# Designing a nanobody against a groove with greasy walls and charged edges

The difficulty with this site is that it asks for two kinds of chemistry at once. The target is a putative pre-16S rRNA nuclease from Myxococcota. Its binding site pairs hydrophobic residues (L17, P27, F28, L105, L118, L126) with charged ones (E29, K113, D114, R121), and H26 sits among them. A binder has to bury greasy side chains without leaving the charges unanswered.

The structures here are modelled, and each verdict on binding is also computed, from how well a structure prediction model rated the interface; nothing was measured.

Target: MRRLGIDHGERRVGLALSDETGTFAHPFETWDRKDPKQLVARIAELVEREEVGEIVVGLPLHLDGREGASARRARKLAEALRERTGRPVILWDERLSSLAAERALREGGVKAKDQKGLVDRVAAALLLSSYLDSRQEP

The binder is a nanobody, numbered sequentially along the chain shown, not by an antibody scheme.

Starting binder: QVQLVESGGGLVQAGGSLRLSCAASRSDLNLFIMGWYRQAPGKQRELVADINSFGKPNYADSVKGRFTIARDNAKNTAYLQMNSLKPEDTAVYYCNAIFFRRGLEVLWGQGTQVTVSS

Predicted complex (target, then binder):
């Protein structure tokens, strides 16, 4: 089944889609964050158009595992998406995916000014890749 | 080793067109994003356009409506069609690719010169 990964940041939302078999995650789009209701509606439209079977929402915990405002927003988004789409919605730890995306882009010579929007899509793809890999482990 | 090779640059009169190509040396890589950046003399390198594996492009405001990016996933090749060229588009154009193997990797091409005369 195709899966959607969501990196829900303060200003931007990074999106990733898997292939139809759910094997490889790919960066898709970056959206400017609007109010939560508009965001949920826009994601629901994407879910129908791309025939998404499962949604993965990043859970941005602090490195020590504590939840802050961002993690609470991610949980609210997940609940709203479950209600609106009727699809399974998984909260998945993104603490390392976001850091890995920023580090790799910086070390690969992509300057900070050019990372805006790009890093969000890439982080969503790493988040979704991490989830997909966990489903395939023996 | 994986390499990116740009081609298609050159000298063109203002109002003209050029088409750049960027090919990865391996077609079996799963490239997340391919993109074009440019660096004019005395300026910082800037994003021109990128494109994801679904064919969804992203453009800098300065080139919207004039430049078109496309990719051929089977060949791991990206194309930049540059129309209505202006002297301000004069720069070295660099291709890059972002992909995942065991970690996230970024590759850059050597660059191709585009010169637009008035």
């Amino acid at each position: 089944m195709r899966r959607l990964g969501i990196d829900h940041g303060e200003r931007r939302v990074g999106l990733a889609l898997s292939d139809e078999t759910g094997t490889f995650a790919h960066p898709f789009e970056t959206w400017d964050r609007k109010d939560p209701k508009q965001l949920v509606a826009r994601i629901a439209e994407l879910v129908e158009r791309e025939e998404v079977g499962e949604i993965v929402v990043g859970l941005p915990l602090h490195l020590d595992g504590r939840e802050g405002a961002s993690a609470r927003r991610a949980r609210k988004l997940a609940e709203a998406l479950r209600e609106r789409t009727g699809r399974p919605v998984i909260l998945w730890d993104e603490r390392l995916s976001s850091l890995a995306a920023e580090r790799a882009l910086r070390e690969g010579g992509v300057k900070a000014k050019d990372q805006k929007g790009l890093v969000d899509r890439v982080a969503a793809a790493l988040l979704l890749s991490s989830y997909l890999d966990s489903r395939q482990e023996p | 080793q994986v390499q990116l090779v740009e081609s298609g640059g050159g000298l063109v009169q203002a109002g003209g067109s050029l088409r750049l190509s960027c090919a990865a040396s391996r077609s079996d890589l799963n490239l997340f994003i391919m993109g074009w950046y440019r660096q004019a003399p005395g300026k910082q390198r800037e994003l021109v356009a990128d494109i994801n594996s679904f064919g969804k492009p992203n453009y800098a405001d300065s080139v919207k409506g004039r430049f078109t990016i496309a990719r051929d996933n089977a060949k791991n090749t990206a194309y930049l069609q540059m129309n209505s060229l202006k002297p301000e588009d004069t720069a070295v154009y660099y291709c890059n690719a972002i992909f995942f193997r065991r970690g996230l990797e970024v590759l850059w091409g050597q660059g191709t010169q585009v010169t637009v005369s008035s």

Each round mutated the running best, which at first was this starting design.

## CDR2 and CDR3 on the hydrophobic surface

Round one was F54->K + L104->H. In CDR2, F54 packed against the target's L17, H26 and F28. In CDR3, L104 packed against A104, V122 and L126 on the target's helices. Computed binding went down sharply, so the starting design stayed the running best. Neither new side chain could be placed reliably in the model. The likely reason is that a charged and a polar side chain replaced two hydrophobic ones on a greasy surface, though the pair can't be split into separate effects.

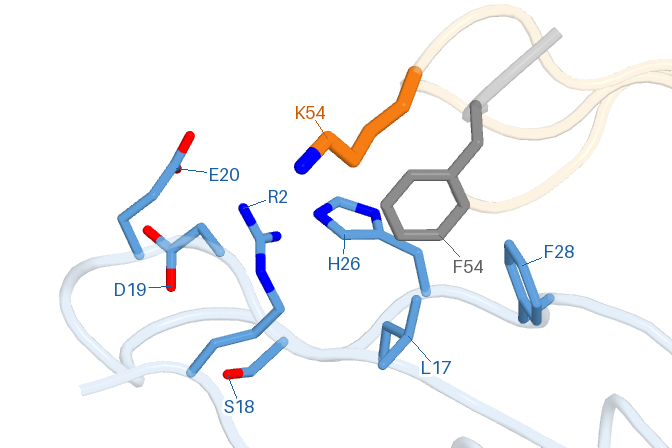
Close-up of F54->K near the target's L17, H26 and F28, with the old side chain in gray, the new one in orange and target residues in blue. These views use one predicted model apiece and draw its polar contacts as dashes; the text follows the consensus of the predictions, so the two can differ.

The next round tried F100->I. F100, also in CDR3, packed on the target's L126. Predicted affinity was about the same, and the mutation was not kept. I100 still packed on L126, which probably explains the result: one hydrophobic side chain stood in for another.

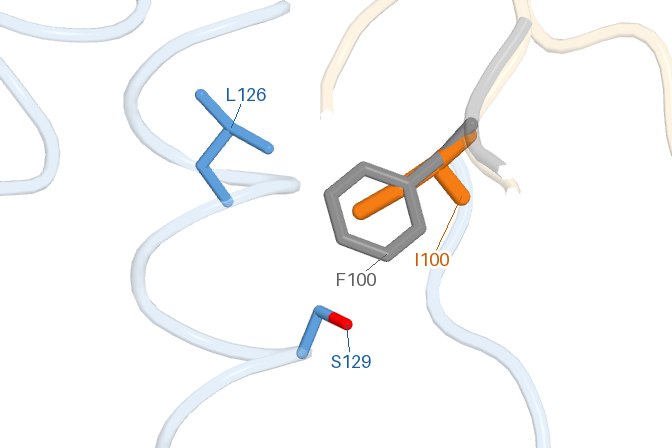
Close-up of F100->I, with the target's L126 and S129.

Then came K56->V + L104->Y. K56, in CDR2, formed a salt bridge with the target's E29, while L104 held the same helix contacts as before. The double mutant was predicted to bind worse, and the running best didn't change. V56 packed on F28 and E29. Y104 gained a hydrogen bond to the backbone of A25 and packed on P27, V122, A125 and L126, but no longer on A104. Elsewhere, the binder's F32 lost A125, I98 lost L105 and F100 lost L126. The larger tyrosine may have disturbed its neighbors, and losing the lysine's charge may also have mattered; this round can't tell them apart.

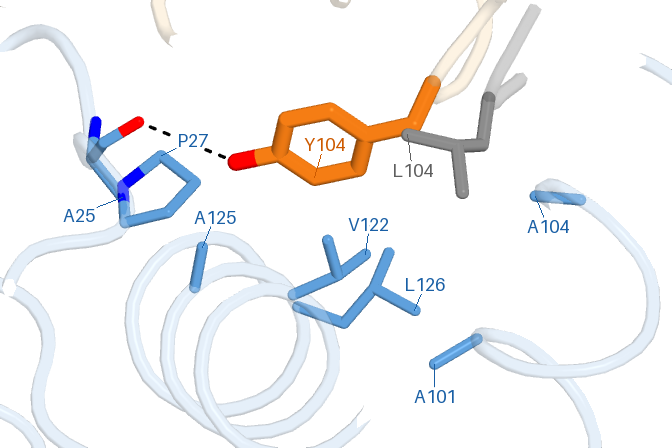
Close-up of L104->Y, with the target's A25, P27, A104, V122, A125 and L126 among the residues drawn.

N96->L tested a quieter spot in CDR3, where N96 made only slight contact with the target's V110. Computed binding held level, so N96 stayed. L96 found no lasting contact on the target, which suggests that a hydrophobic side chain has little to gain here.

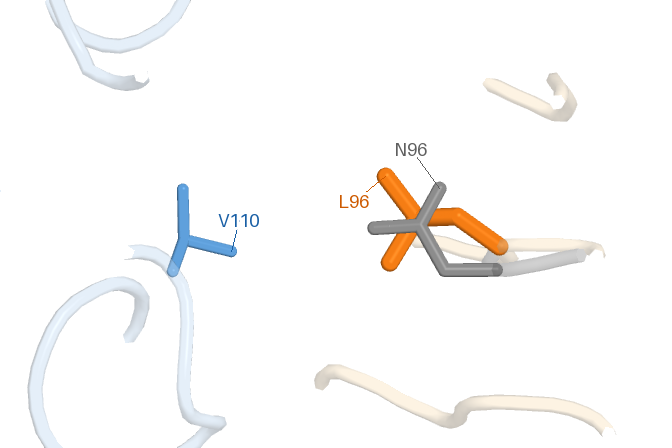
Close-up of N96->L beside the target's V110.

## CDR1 and CDR2 around H26 and F28

N30->D changed a CDR1 residue that lightly touched the target's F24 and H26. The mutant was predicted to bind better and became the running best. D30 itself still made only light contact with H26. Around it, F32 now packed on H26, Q44 on K113 and K56 on E29, while I98 lost L105. A negative charge near a histidine, which can carry a positive one, may have helped, but the contacts don't fully account for the gain.

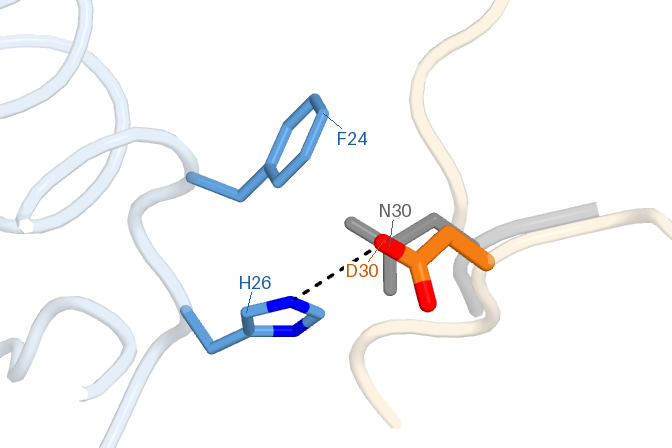
Close-up of N30->D, with the target's F24 and H26.

The following round was N52->S. N52, in CDR2, used its side chain to hydrogen-bond to the backbone of the target's F28. Predicted affinity increased, and S52 was carried forward. Oddly, that bond disappeared: S52 only brushed P27 and F28. In its place, I33 packed on L118, F54 on P27 and I98 on L105. Perhaps the smaller serine let these hydrophobic neighbors settle closer.

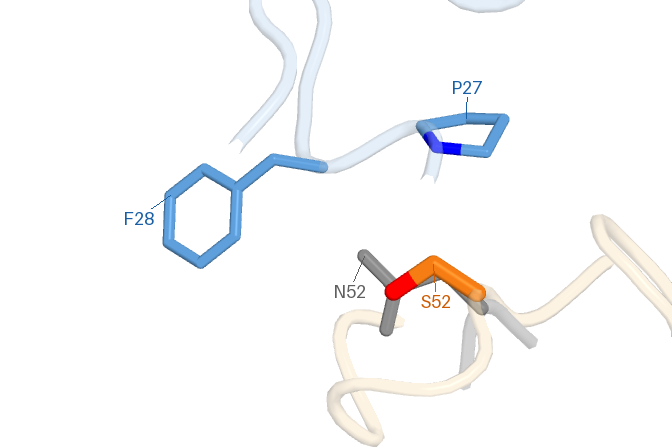
Close-up of N52->S, with the target's P27 and F28.

K56->Y returned to CDR2. In the running best, K56 packed on the target's F28 and E29. Computed binding went down, so K56 was retained. Y56 packed on L17 and F28 but gave up E29. D30 and F32 both lost H26, and F54 lost P27. The bulk of the tyrosine probably unsettled the contacts around it.

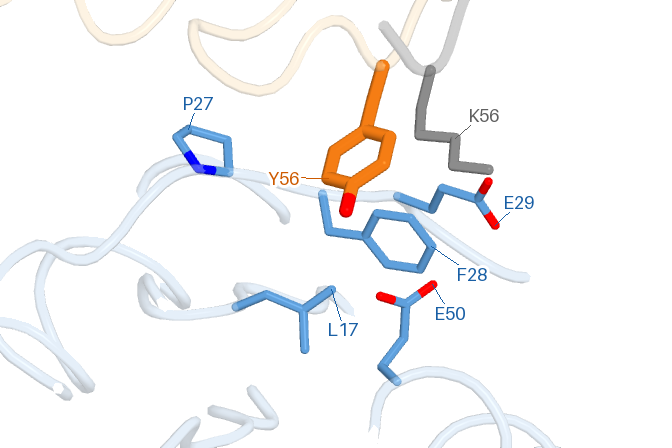
Close-up of K56->Y, with the target's L17, P27, F28 and E29 among the residues drawn.

The next pair was F32->W + K56->I. F32, in CDR1, packed on the target's H26, P27 and A125, and K56 still lay against F28 and E29. This double mutant was predicted to bind better, and both mutations entered the running best. W32 kept all of F32's contacts, added L126, and hydrogen-bonded to the backbone of A25. I56 packed on F28 and E29, just as the lysine had. Tryptophan's larger aromatic surface and its ability to hydrogen-bond are a plausible source of the gain, but the two mutations weren't tested apart.

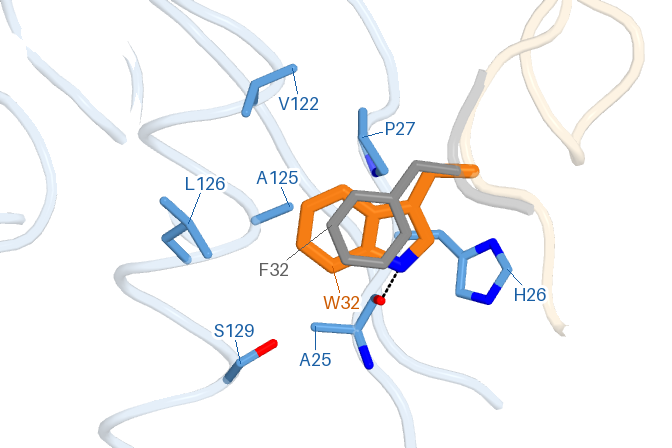
Close-up of F32->W, with the target's A25, H26, P27, A125 and L126 among the residues drawn.

## The charged side around R121

N58->T altered a CDR2 residue in slight contact with the target's R121. Predicted affinity barely moved, and N58 stayed. T58 did form a hydrogen bond to R121. That arginine already had a salt bridge with the binder's D50, so one more polar contact may have added little.

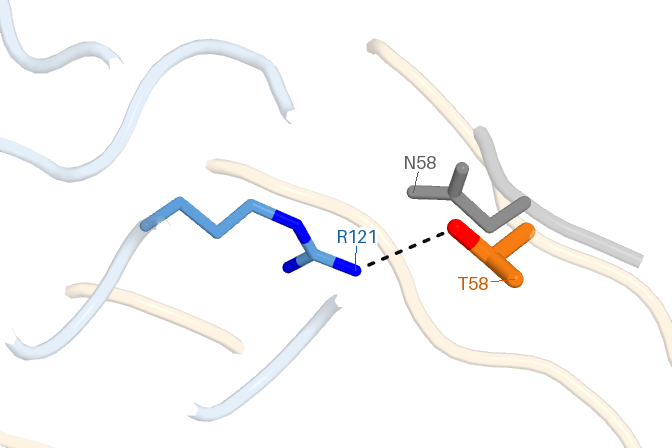
Close-up of N58->T beside the target's R121.

D50->Y then replaced the CDR2 residue that makes that salt bridge. Computed binding dropped heavily, and D50 was kept. Y50 packed on V110 instead, while Q44 and the backbone of R45 both lost K113. The simplest inference is that R121 was left without its opposite charge, which an uncharged tyrosine can't supply.

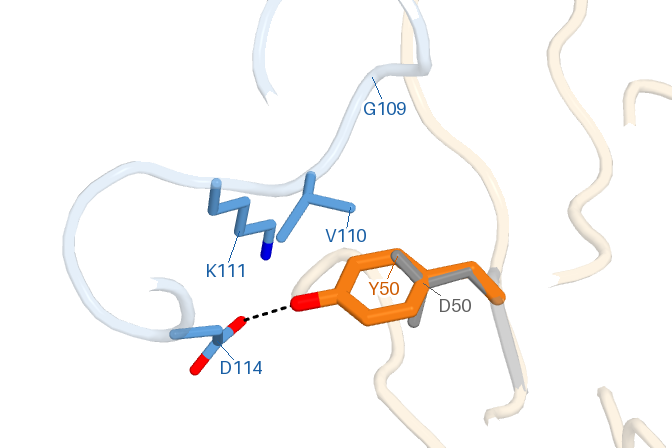
Close-up of D50->Y, with the old binder laid onto the new pose and the target's G109, V110, K111 and D114 drawn.

## The hydrophobic center at L105 and L118

I33->M concerned a CDR1 residue packed on the target's P27 and L118. The mutant was predicted to bind worse, leaving I33 in place. M33 packed on the same two residues, so the contacts don't explain the drop. One possibility is that methionine, being more flexible, costs more to hold still.

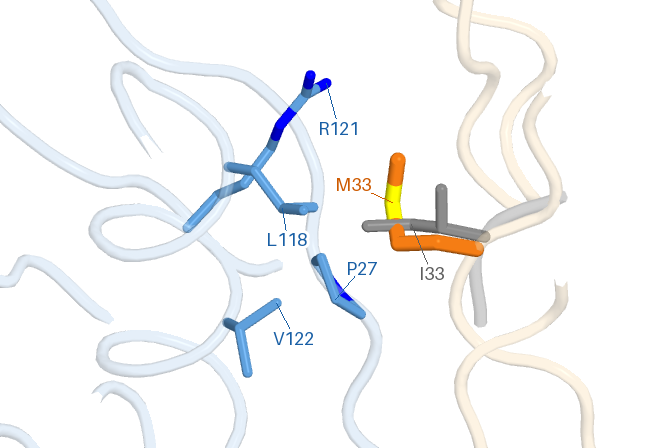
Close-up of I33->M, with the target's P27, L118, R121 and V122.

I98->W went to CDR3, where I98 packed on the target's L105 and L118. Predicted affinity decreased by a wide margin, and I98 remained. The model couldn't settle on a position for W98. Tryptophan is hydrophobic too, so size is the likelier problem.

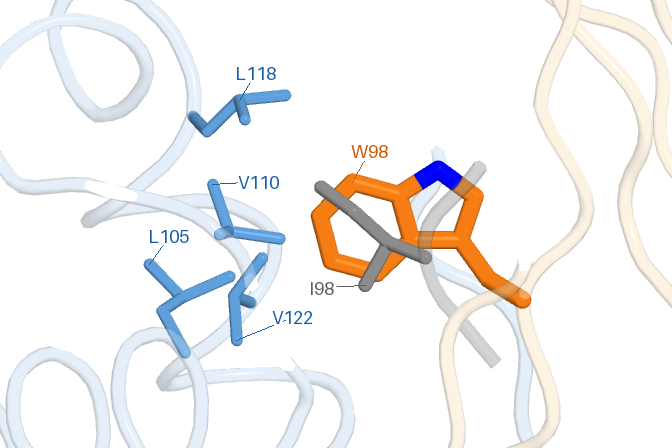
Close-up of I98->W, with the target's L105, V110, L118 and V122.

## Loop positions around the core

L31->P changed a CDR1 residue that just grazed the target's H26. Computed binding was essentially level, and L31 stayed. P31 had no steady contact with the target, and there had been little contact to lose.

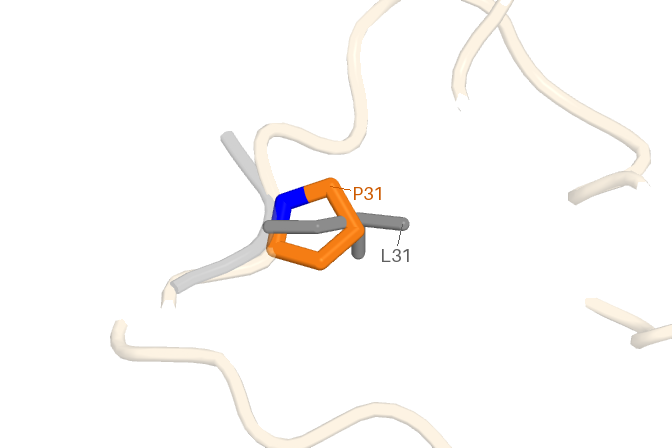
Close-up of L31->P, where no target residue is close enough to be drawn.

I56->G removed the side chain that packed on the target's F28 and E29. The mutant was predicted to bind about as well, so the running best stood. The backbone of G56 hydrogen-bonded to E29, and S52 gained hydrogen bonds to R121 and to the backbone of F28. Against that, S53 lost its hydrogen bond to H26, and F54 lost P27. These gains and losses may have roughly canceled.

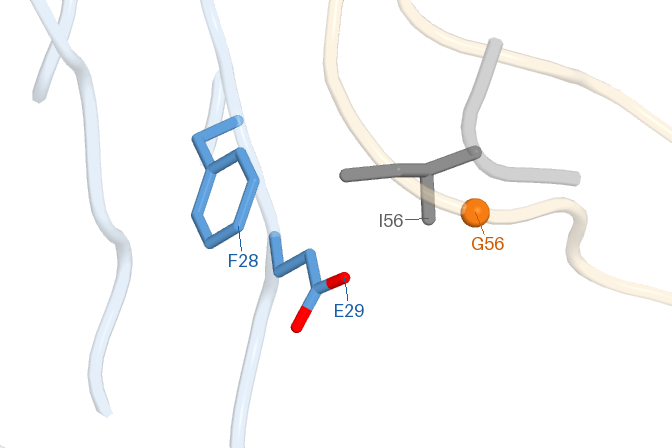
Close-up of I56->G, with the target's F28 and E29.

L104->I came back to CDR3, where L104 now packed on the target's A104 and V122. Predicted affinity showed no real change, and L104 was kept. I104 reached A101, A104, V122 and L126, but W32 lost L126. The two side chains are equally greasy and similar in size, which fits the result.

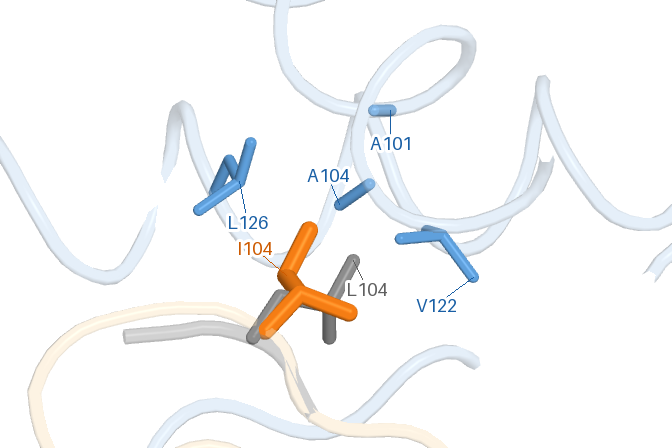
Close-up of L104->I, with the target's A101, A104, V122 and L126.

## The best design and what this target wants

The best design overall carries N30->D, F32->W, N52->S and K56->I, and is predicted to bind far better than the starting design.

Final binder: QVQLVESGGGLVQAGGSLRLSCAASRSDLDLWIMGWYRQAPGKQRELVADISSFGIPNYADSVKGRFTIARDNAKNTAYLQMNSLKPEDTAVYYCNAIFFRRGLEVLWGQGTQVTVSS

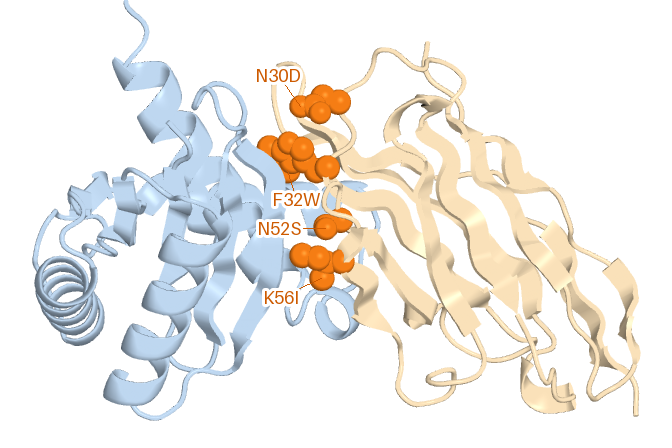
The whole final complex, with the target in pale blue, the binder in pale orange and the side chains that differ from the start as orange spheres.

The predictions favor a hydrophobic core with matched charges at its side. Keep D50 as the negative partner for the target's R121; tyrosine there was costly. Keep I33 and I98 against L118, since methionine at 33 and especially tryptophan at 98 fared worse. At 104, leucine and isoleucine look interchangeable. Histidine and tyrosine did badly there, but only alongside other mutations. At 100, phenylalanine or isoleucine serves against L126.

Near H26, aspartate at 30 is favored over asparagine, and serine at 52 is favored over asparagine despite the lost hydrogen bond. Tryptophan at 32 looks promising across H26, P27 and A125, though it arrived with K56->I. Position 56 accepts isoleucine or glycine, while tyrosine did worse than lysine. F54 is best left hydrophobic, with the caution that lysine was tried only together with L104->H. Positions 31, 58 and 96 offer little by the single mutations tried.

Above all, avoid removing the charge that answers R121, or forcing a bulky side chain in at position 98.